# Shaping a minibinder against a DNA gyrase inhibitor

A tryptophan, bearing the largest of the amino acid side chains, marked the binding site on a DNA gyrase inhibitor from Oceanobacillus. The target sequence may represent only one domain of that protein.

Target: MKLEQISDLPIVYMRRTGAYGEENNQLMARFKHWMTYNNVSKGNLLTDNAVVLGIIWDNPAHVPPEACRYDTALVLSAQQEITDECVQQAILQGGSYAVFTIEHTQEAMNRAWQVIFSELAGAGYQLDETRPILERYMPFMLEKHVCEICLPIQNRI

Starting minibinder: MSERIKRIKKMLKFLYGIDEDIDFENLTLEELLEKVTKIADEYDKKNRGNGPGRGTLDFYLFMLKQ

Computed backbone of the complex, before any changes:
């Protein structure tokens, strides 16, 4: 676990509202196809510093399944503007995060979800429930077969 | 065009985990789009474990257990 300040991030994204599960993986597959098409046709969408996010807005313990929001997003450079009917643009609010590096396998991700919240509390941090949980993917991480889970944390006084 | 091909290969590795040396030379843009899309579709069907994805089902199941 490491601490990171993440700036406000300009993003392009697709959203699904509904029970979390396989349909969110299908949304990511659809988003990967969009990124593939745009990178081939327009030539400069994805760089070596690309950041792809899964954005988990809602806690299914408190939000009915049909209202849970999941976004698949690409972080844009400051100079990029995307006009495309298939995606939306926004600024993702930044802040303090506790970042967990996880092996990119289904088993390791399953284990991570079972332990990271108690690890956060054990380190003396509280989850900030006003900001989303992030799944973060970068080329150099995937080459090493890892990804990140970023837990938004409250500022300490 | 060589720079575009390098970027496409990096993209396919990042998004789909494709590490094969695929020949993209001497294609029109339309041919390139078609070939890249077919390869991506085939890899997505065979190799769901590589590239972005996988997180939210396990998160949902964990939160239901709380």
């Amino acid at each position: 676990m490491k601490l990171e300040q993440i700036s406000d991030l300009p993003i392009v994204y697709m959203r699904r509202t509904g029970a979390y599960g396989e349909e969110n993986n299908q949304l990511m597959a659809r988003f990967k196809h969009w990124m593939t098409y745009n990178n081939v046709s327009k030539g400069n969408l994805l760089t070596d510093n690309a950041v792809v996010l899964g954005i988990i807005w809602d806690n299914p313990a408190h939000v009915p399944p049909e209202a849970c929001r999941y976004d698949t997003a690409l972080v844009l450079s400051a100079q990029q503007e995307i006009t495309d009917e298939c995606v939306q643009q926004a600024i993702l609010q930044g802040g303090s995060y506790a970042v967990f590096t996880i092996e990119h396998t289904q088993e390791a991700m399953n284990r991570a979800w079972q332990v990271i919240f108690s690890e956060l509390a054990g380190a003396g941090y509280q989850l900030d429930e006003t900001r989303p949980i992030l799944e973060r993917y970068m080329p150099f991480m995937l080459e090493k077969h890892v990804c990140e889970i970023c837990l938004p944390i409250q500022n300490r006084i | 065009m060589s720079e575009r091909i390098k970027r496409i290969k990096k993209m396919l590795k990042f998004l789909y985990g494709i590490d094969e040396d695929i020949d993209f030379e001497n294609l029109t843009l339309e041919e390139l789009l078609e070939k890249v899309t077919k390869i991506a579709d085939e890899y997505d069907k065979k190799n769901r474990g590589n590239g972005p994805g996988r997180g939210t089902l396990d998160f949902y199941l964990f939160m239901l257990k709380q």

Nothing was tested at the bench: all structures and effects on binding were computed.

The 66-residue binder had three helices. Helix 1 lay against target Lys32 and nearby hydrophobic residues, helix 2 met target Val40, and a loop led into helix 3 beside that tryptophan, target Trp113. Each round mutated the best design so far, called the parent. Residues below belong to the binder unless assigned to the target.

## Round 1: p.Phe14Met/p.Tyr16Ser

According to the prediction, the p.Phe14Met/p.Tyr16Ser variant bound far worse than the parent. In helix 1, Phe14 had nestled among target Ala50, Val52, Tyr137, Met138, Pro139 and Leu142, while Tyr16 had leaned on target Lys32. No reliable bound structure emerged, but losing both rings plausibly removed useful packing surface.

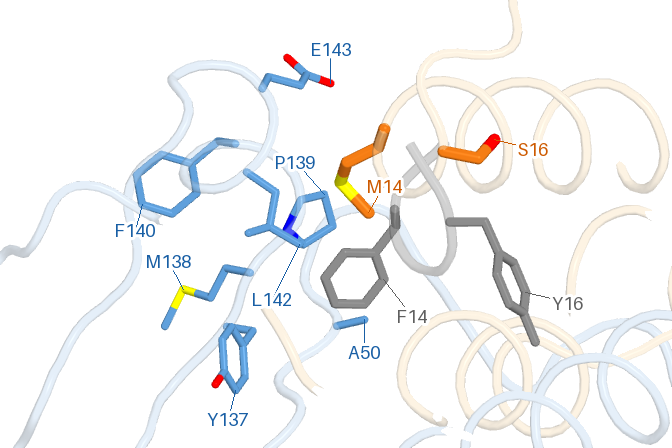
The p.Phe14Met/p.Tyr16Ser variant laid onto the parent's pose near target Tyr137, Pro139 and Leu142, with old side chains gray, new ones orange and target residues blue. Each close-up shows one of several predicted models, with close polar atoms joined by dashes; a bond that most other predictions lack is treated as absent in the text.

## Round 2: p.Lys13Asn/p.Tyr16Thr

With p.Lys13Asn/p.Tyr16Thr applied, predicted binding was greatly reduced, and the binder's position was uncertain. Lys13 had rested against target Glu143. Threonine, like serine, was perhaps too short to cover target Lys32, though the accompanying mutation clouded that inference.

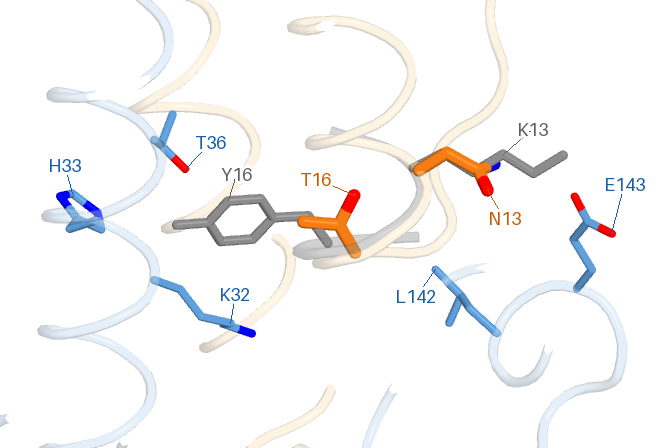
Close-up of p.Lys13Asn/p.Tyr16Thr with target Lys32, His33 and Glu143.

## Round 3: p.Arg4Leu/p.Leu15Asn

The modelled complex bearing p.Arg4Leu/p.Leu15Asn was likely far looser than the parent's, and its geometry was unresolved. Arg4 had hydrogen-bonded to the backbone of target Val40, which a leucine side chain cannot do. Leu15 had fitted against target Lys32, Met35 and Leu46, a largely nonpolar setting that probably suited an amide poorly.

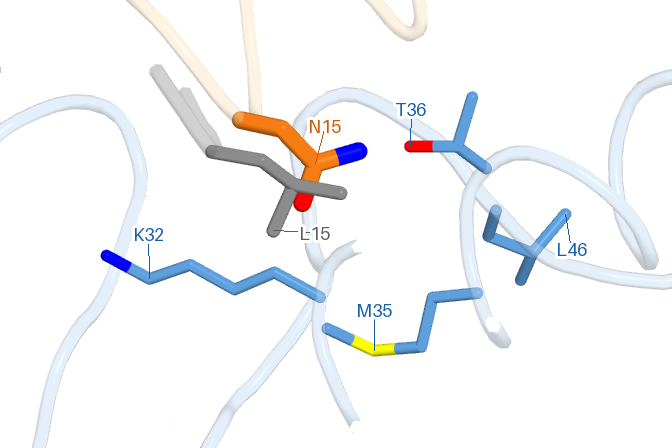
Close-up of p.Leu15Asn with target Lys32, Met35 and Leu46.

## Round 4: p.Leu15Phe/p.Phe62Trp

For p.Leu15Phe/p.Phe62Trp versus the parent, the prediction was much weaker binding, with no dependable placement. Phe62, in helix 3, had lain against target Trp113, Gln114 and Phe117. Both replacements were hydrophobic but larger, so crowding at either site was a possible cause.

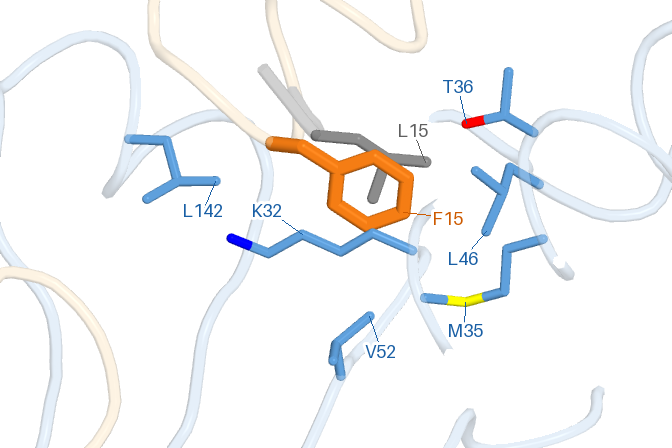
Close-up of p.Leu15Phe with target Lys32, Met35 and Leu46.

## Round 5: p.Phe14Leu/p.Phe59Leu

The prediction had p.Phe14Leu/p.Phe59Leu binding far worse than the parent, without a settled arrangement. Phe59, in helix 3, had touched target Tyr20, Ile56, Pro60, Trp113, Phe117 and Ile133. Leucine preserved hydrophobicity at both positions but may have been unable to replace a broad, flat ring.

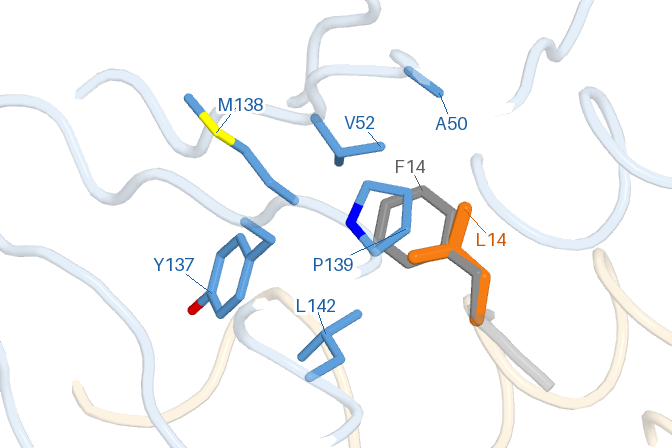
Close-up of p.Phe14Leu with target Val52, Tyr137 and Leu142.

## Round 6: p.Leu32Glu/p.Leu33Ala/p.Gly53Glu/p.Phe62His

With p.Leu32Glu/p.Leu33Ala/p.Gly53Glu/p.Phe62His applied, computed binding was reduced. In helix 2, Glu32 only grazed target Val40, where leucine had packed, and Ala33 kept that partner but lost target Tyr37. In the loop, Glu53 traded a backbone hydrogen bond to target Tyr137 for a salt bridge with target Lys32. His62 retained the old ring's neighbours and hydrogen-bonded to the target Trp113 backbone. The new polar contacts apparently did not repay the losses.

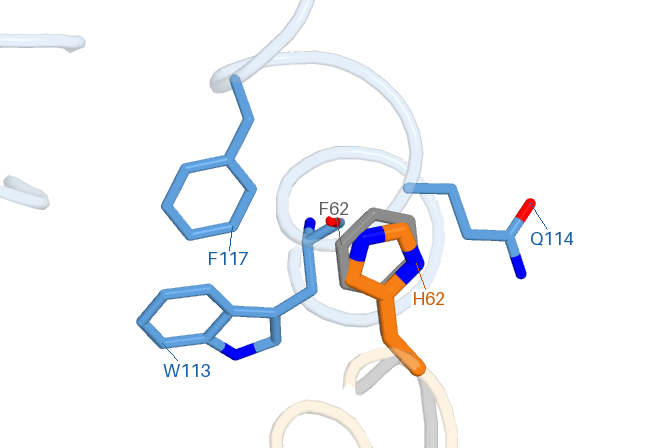
Close-up of p.Phe62His with target Trp113, Gln114 and Phe117.

## Round 7: p.Leu15Ile/p.Tyr60Trp

The complex bearing p.Leu15Ile/p.Tyr60Trp was expected to be far looser than the parent's and could not be modelled convincingly. Isoleucine branches closer to the backbone than leucine, which may have spoiled the fit at position 15. Alternatively, tryptophan may have been too bulky where Tyr60 had met target Tyr20 and Pro60.

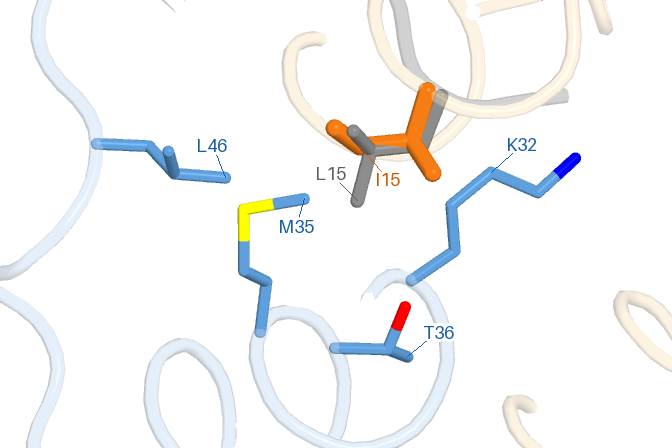
Close-up of p.Leu15Ile with target Lys32, Met35 and Leu46.

## Round 8: p.Tyr16Phe/p.Leu57Tyr

Against the parent, p.Tyr16Phe/p.Leu57Tyr was predicted to bind more strongly, and it became the new parent. Phe16 kept target Lys32 and added target His33, which Asp44 now also touched. In the loop, Tyr57 covered target Gly21 as leucine had. Lys13 let go of target Glu143, so that contact seemed dispensable. Together with the serine and threonine variants, this suggested that position 16 needed its ring more than its hydroxyl, although Tyr57 could have supplied the gain.

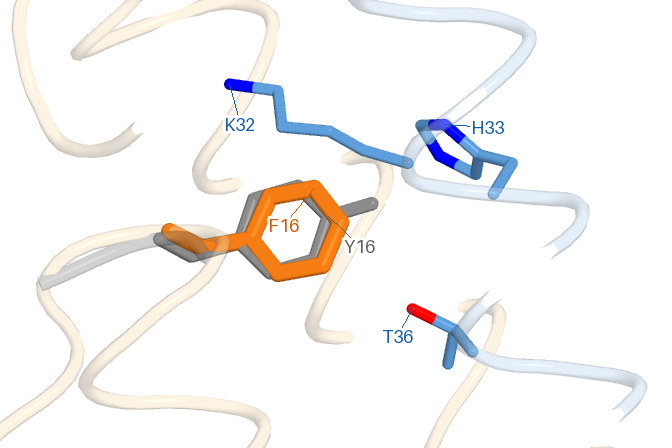
Close-up of p.Tyr16Phe with target Lys32, His33 and Thr36.

## Round 9: p.Phe14Ala/p.Leu15Glu/p.Arg48Met/p.Phe62Leu

According to the prediction, p.Phe14Ala/p.Leu15Glu/p.Arg48Met/p.Phe62Leu bound far worse than the parent and found no trustworthy orientation. It removed two interface rings, put a charge in place of Leu15, and gave up the salt bridge from loop residue Arg48 to target Glu22. Any of these could have mattered.

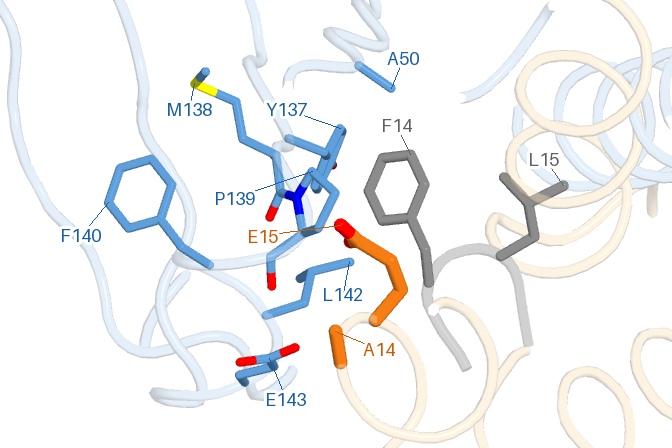
The variant with p.Phe14Ala/p.Leu15Glu laid onto the parent's pose near target Tyr137, Pro139 and Leu142.

## Round 10: p.Met11Val/p.Ala40Leu/p.Asp44Asn/p.Pro52Glu

With p.Met11Val/p.Ala40Leu/p.Asp44Asn/p.Pro52Glu applied, modelled binding fell steeply. Val11 kept methionine's partners, target Thr36, Asn39 and Leu46, and Leu40 gained packing against target His33 and Thr36. Asn44 hydrogen-bonded to target His33 but lost aspartate's salt bridge to target Lys32.

In the loop, Pro52 had sat among target Met28, Lys32, Val52, Tyr137 and Leu142. Glu52 paired with target Lys32 and hydrogen-bonded to target Asn25 and His104, but left the methionine, valine and leucine. Neighbouring loop hydrogen bonds also vanished, suggesting that a charge was a poor substitute for nonpolar packing here.

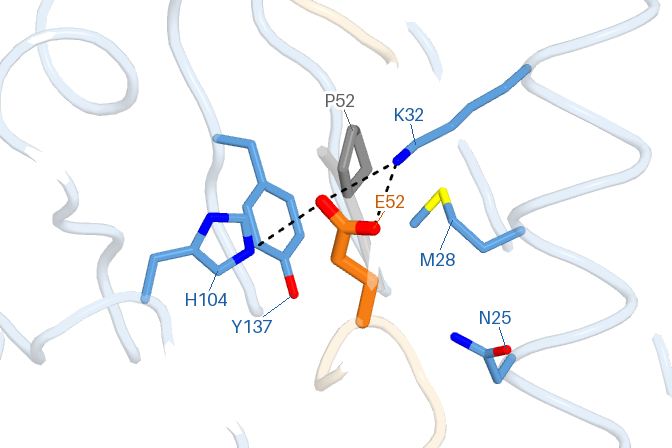
Close-up of p.Pro52Glu, with the parent laid onto the new pose, beside target Met28, Lys32, His104 and Tyr137.

## Round 11: p.Arg7Ala/p.Asp44Met

The predicted complex bearing p.Arg7Ala/p.Asp44Met was likely looser than the parent's. Position 7 made only glancing contact before and after. Met44 lay against target Ala29 and His33 but, like asparagine, could not form the salt bridge to target Lys32. That loss may have contributed, as may the lost contacts of Phe16 with target His33 and Gly53 with target His104.

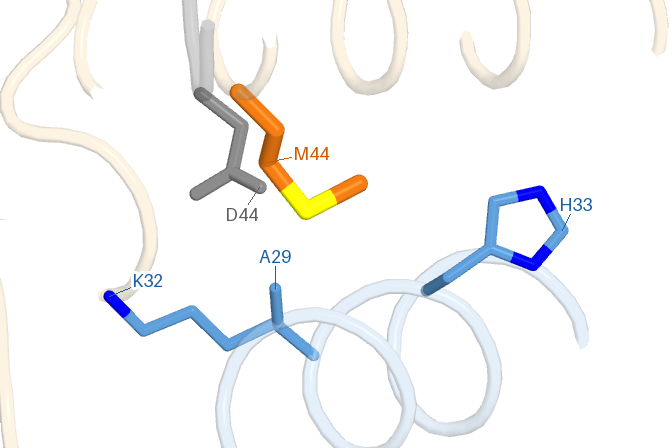
Close-up of p.Asp44Met with target Ala29, Lys32 and His33.

## Round 12: p.Leu32Met/p.Arg54Thr/p.Asp58His/p.Tyr60Leu

For p.Leu32Met/p.Arg54Thr/p.Asp58His/p.Tyr60Leu versus the parent, computed binding was much weaker. Met32 still met target Val40. In the loop, however, Arg54 had lain along target His104 and Thr105 and hydrogen-bonded to the former's backbone, whereas the short Thr54 scarcely reached the target. His58 lost target Trp113, and Leu60 lost target Tyr20. The combined losses across the loop and helix 3 probably explained the drop.

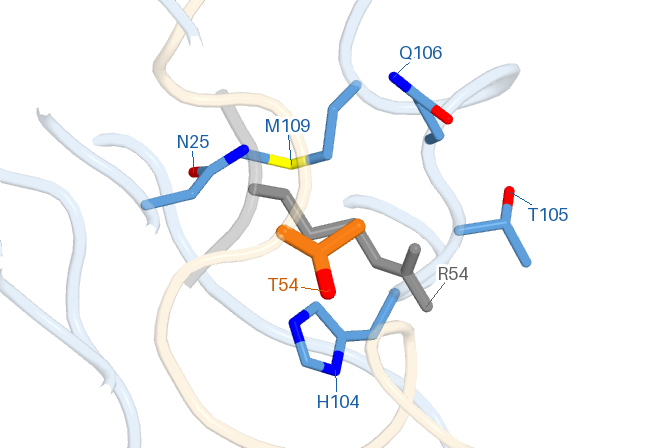
Close-up of p.Arg54Thr with target His104, Thr105 and Gln106.

## Round 13: p.Val36Ala/p.Arg48Pro/p.Phe59Tyr/p.Met63Gln

In the prediction, p.Val36Ala/p.Arg48Pro/p.Phe59Tyr/p.Met63Gln bound about as well as the parent, which was retained. Ala36 only brushed target Val40, Pro48 lost the salt bridge to target Glu22, Tyr59 held no persistent contact, and Gln63 left target Pro60. The contacts did not explain why so much loss cost so little, and the result cautioned against calling Phe59 or Arg48 essential.

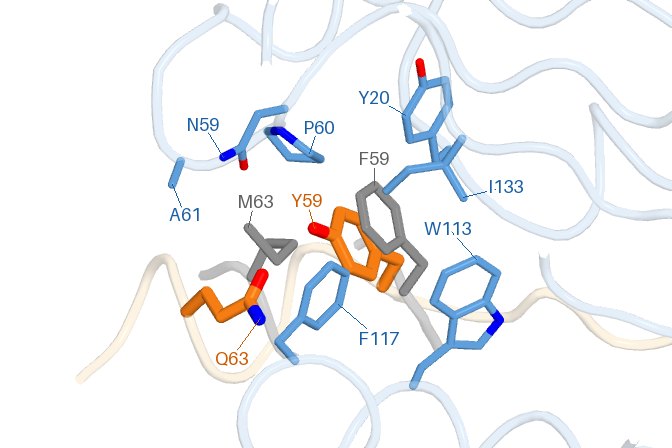
Close-up of p.Phe59Tyr/p.Met63Gln with target Tyr20, Pro60, Trp113 and Phe117.

## Round 14: p.Leu15Val/p.Phe59Ala

With p.Leu15Val/p.Phe59Ala applied, expected binding was sharply reduced, and no credible complex formed. Both side chains shrank at hydrophobic sites. Since the Tyr59 variant had tolerated losing that position's contacts, suspicion fell on Val15, though alanine might also have unsettled the binder itself.

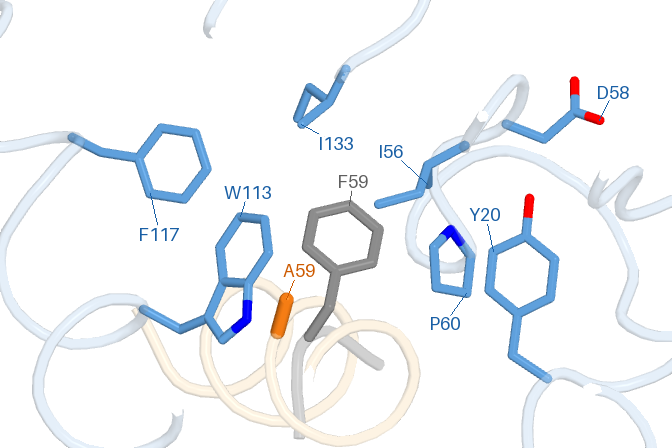
Close-up of p.Phe59Ala with target Tyr20, Ile56, Trp113 and Phe117.

## Round 15: p.Leu29Gln/p.Thr37Met

The modelled complex bearing p.Leu29Gln/p.Thr37Met was likely tighter than the parent's, and both helix 2 mutations were carried forward. Leu29 had only skimmed target Val40, whereas Gln29 hydrogen-bonded to its backbone. Thr37 had lacked a stable partner, whereas the longer, flexible Met37 reached target His33, Thr36 and Tyr37. Both seemed to put underused positions to work.

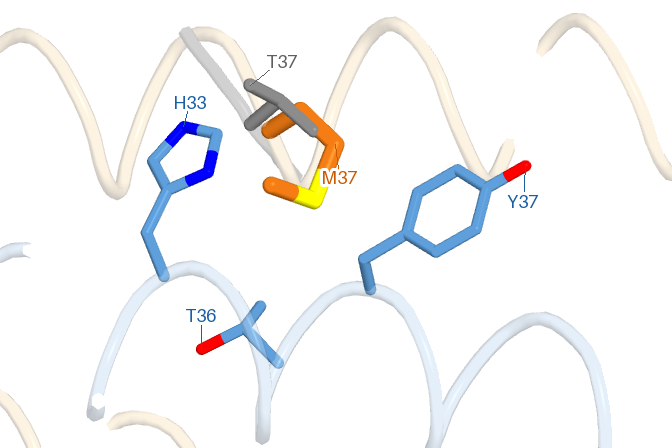
Close-up of p.Thr37Met with target His33, Thr36 and Tyr37.

## Round 16: p.Gly49Glu/p.Gly51Ser/p.Pro52Val/p.Gly55Pro

Against the parent, p.Gly49Glu/p.Gly51Ser/p.Pro52Val/p.Gly55Pro gave stronger predicted binding, and all four loop mutations were kept. Glu49 turned a marginal contact into backbone-mediated hydrogen bonds with target His104, Gln106 and His145, while Ser51 lost glycine's bond to target His104. Val52, nonpolar unlike the earlier glutamate, preserved most of proline's packing. Pro55 exchanged a hydrogen bond to target Trp113 for packing on target His104, Thr105, Gln106 and Met109.

Nearby, Arg54 gained a salt bridge to target Glu135, while Thr56 lost its former partners. Replacing three glycines may also have stiffened the loop, but no single mutation could be credited.

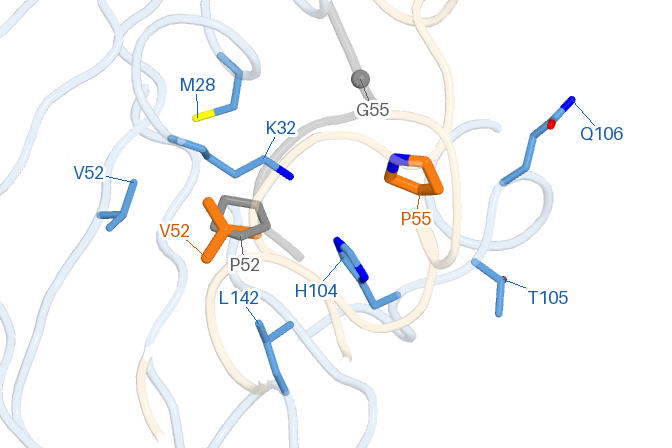
Close-up of p.Pro52Val/p.Gly55Pro with target Met28, Lys32, His104 and Gln106.

## The resulting design

The best design combined rounds 8, 15 and 16. It was predicted to bind far better than the starting binder, with a confidently modelled interface, although the Gln29 hydrogen bond did not persist.

Final minibinder: MSERIKRIKKMLKFLFGIDEDIDFENLTQEELLEKVMKIADEYDKKNRENSVGRPTYDFYLFMLKQ

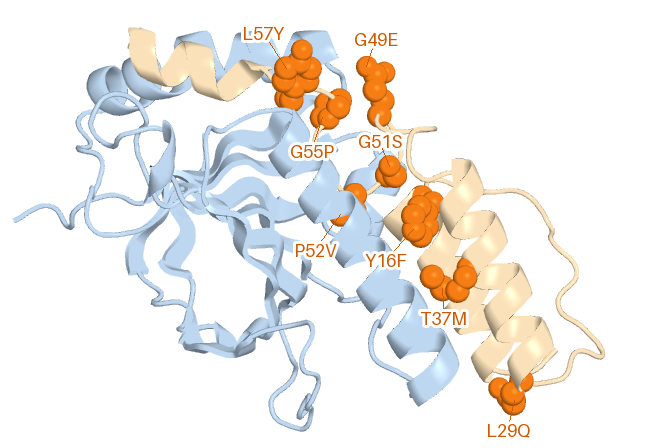
The whole final complex, with the target pale blue, the binder pale orange and side chains that differ from the start as orange spheres.

## What this target wants from a binder

The predictions favored a hydrophobic helix 1, with phenylalanine at 14 against target Tyr137 and Leu142, leucine at 15 against target Met35 and Leu46, and an aromatic ring at 16 over target Lys32. Every variant altering Phe14 or Leu15 fared far worse, though each carried other mutations too.

In helix 2, the predictions favored nonpolar cover for target Val40 and a long side chain at 37. In the loop, they favored aspartate at 44, a compact nonpolar residue at 52 and arginine at 54, with Glu49 and Pro55 beside target His104 to Gln106. Helix 3 did best with rings at 59, 60 and 62, facing target Ile56, Tyr20 and Trp113, although position 59 accommodated tyrosine.

The changes to avoid, on these predictions, were shrinking the interface rings, reshaping Leu15, and trading hydrophobic packing for new charged contacts.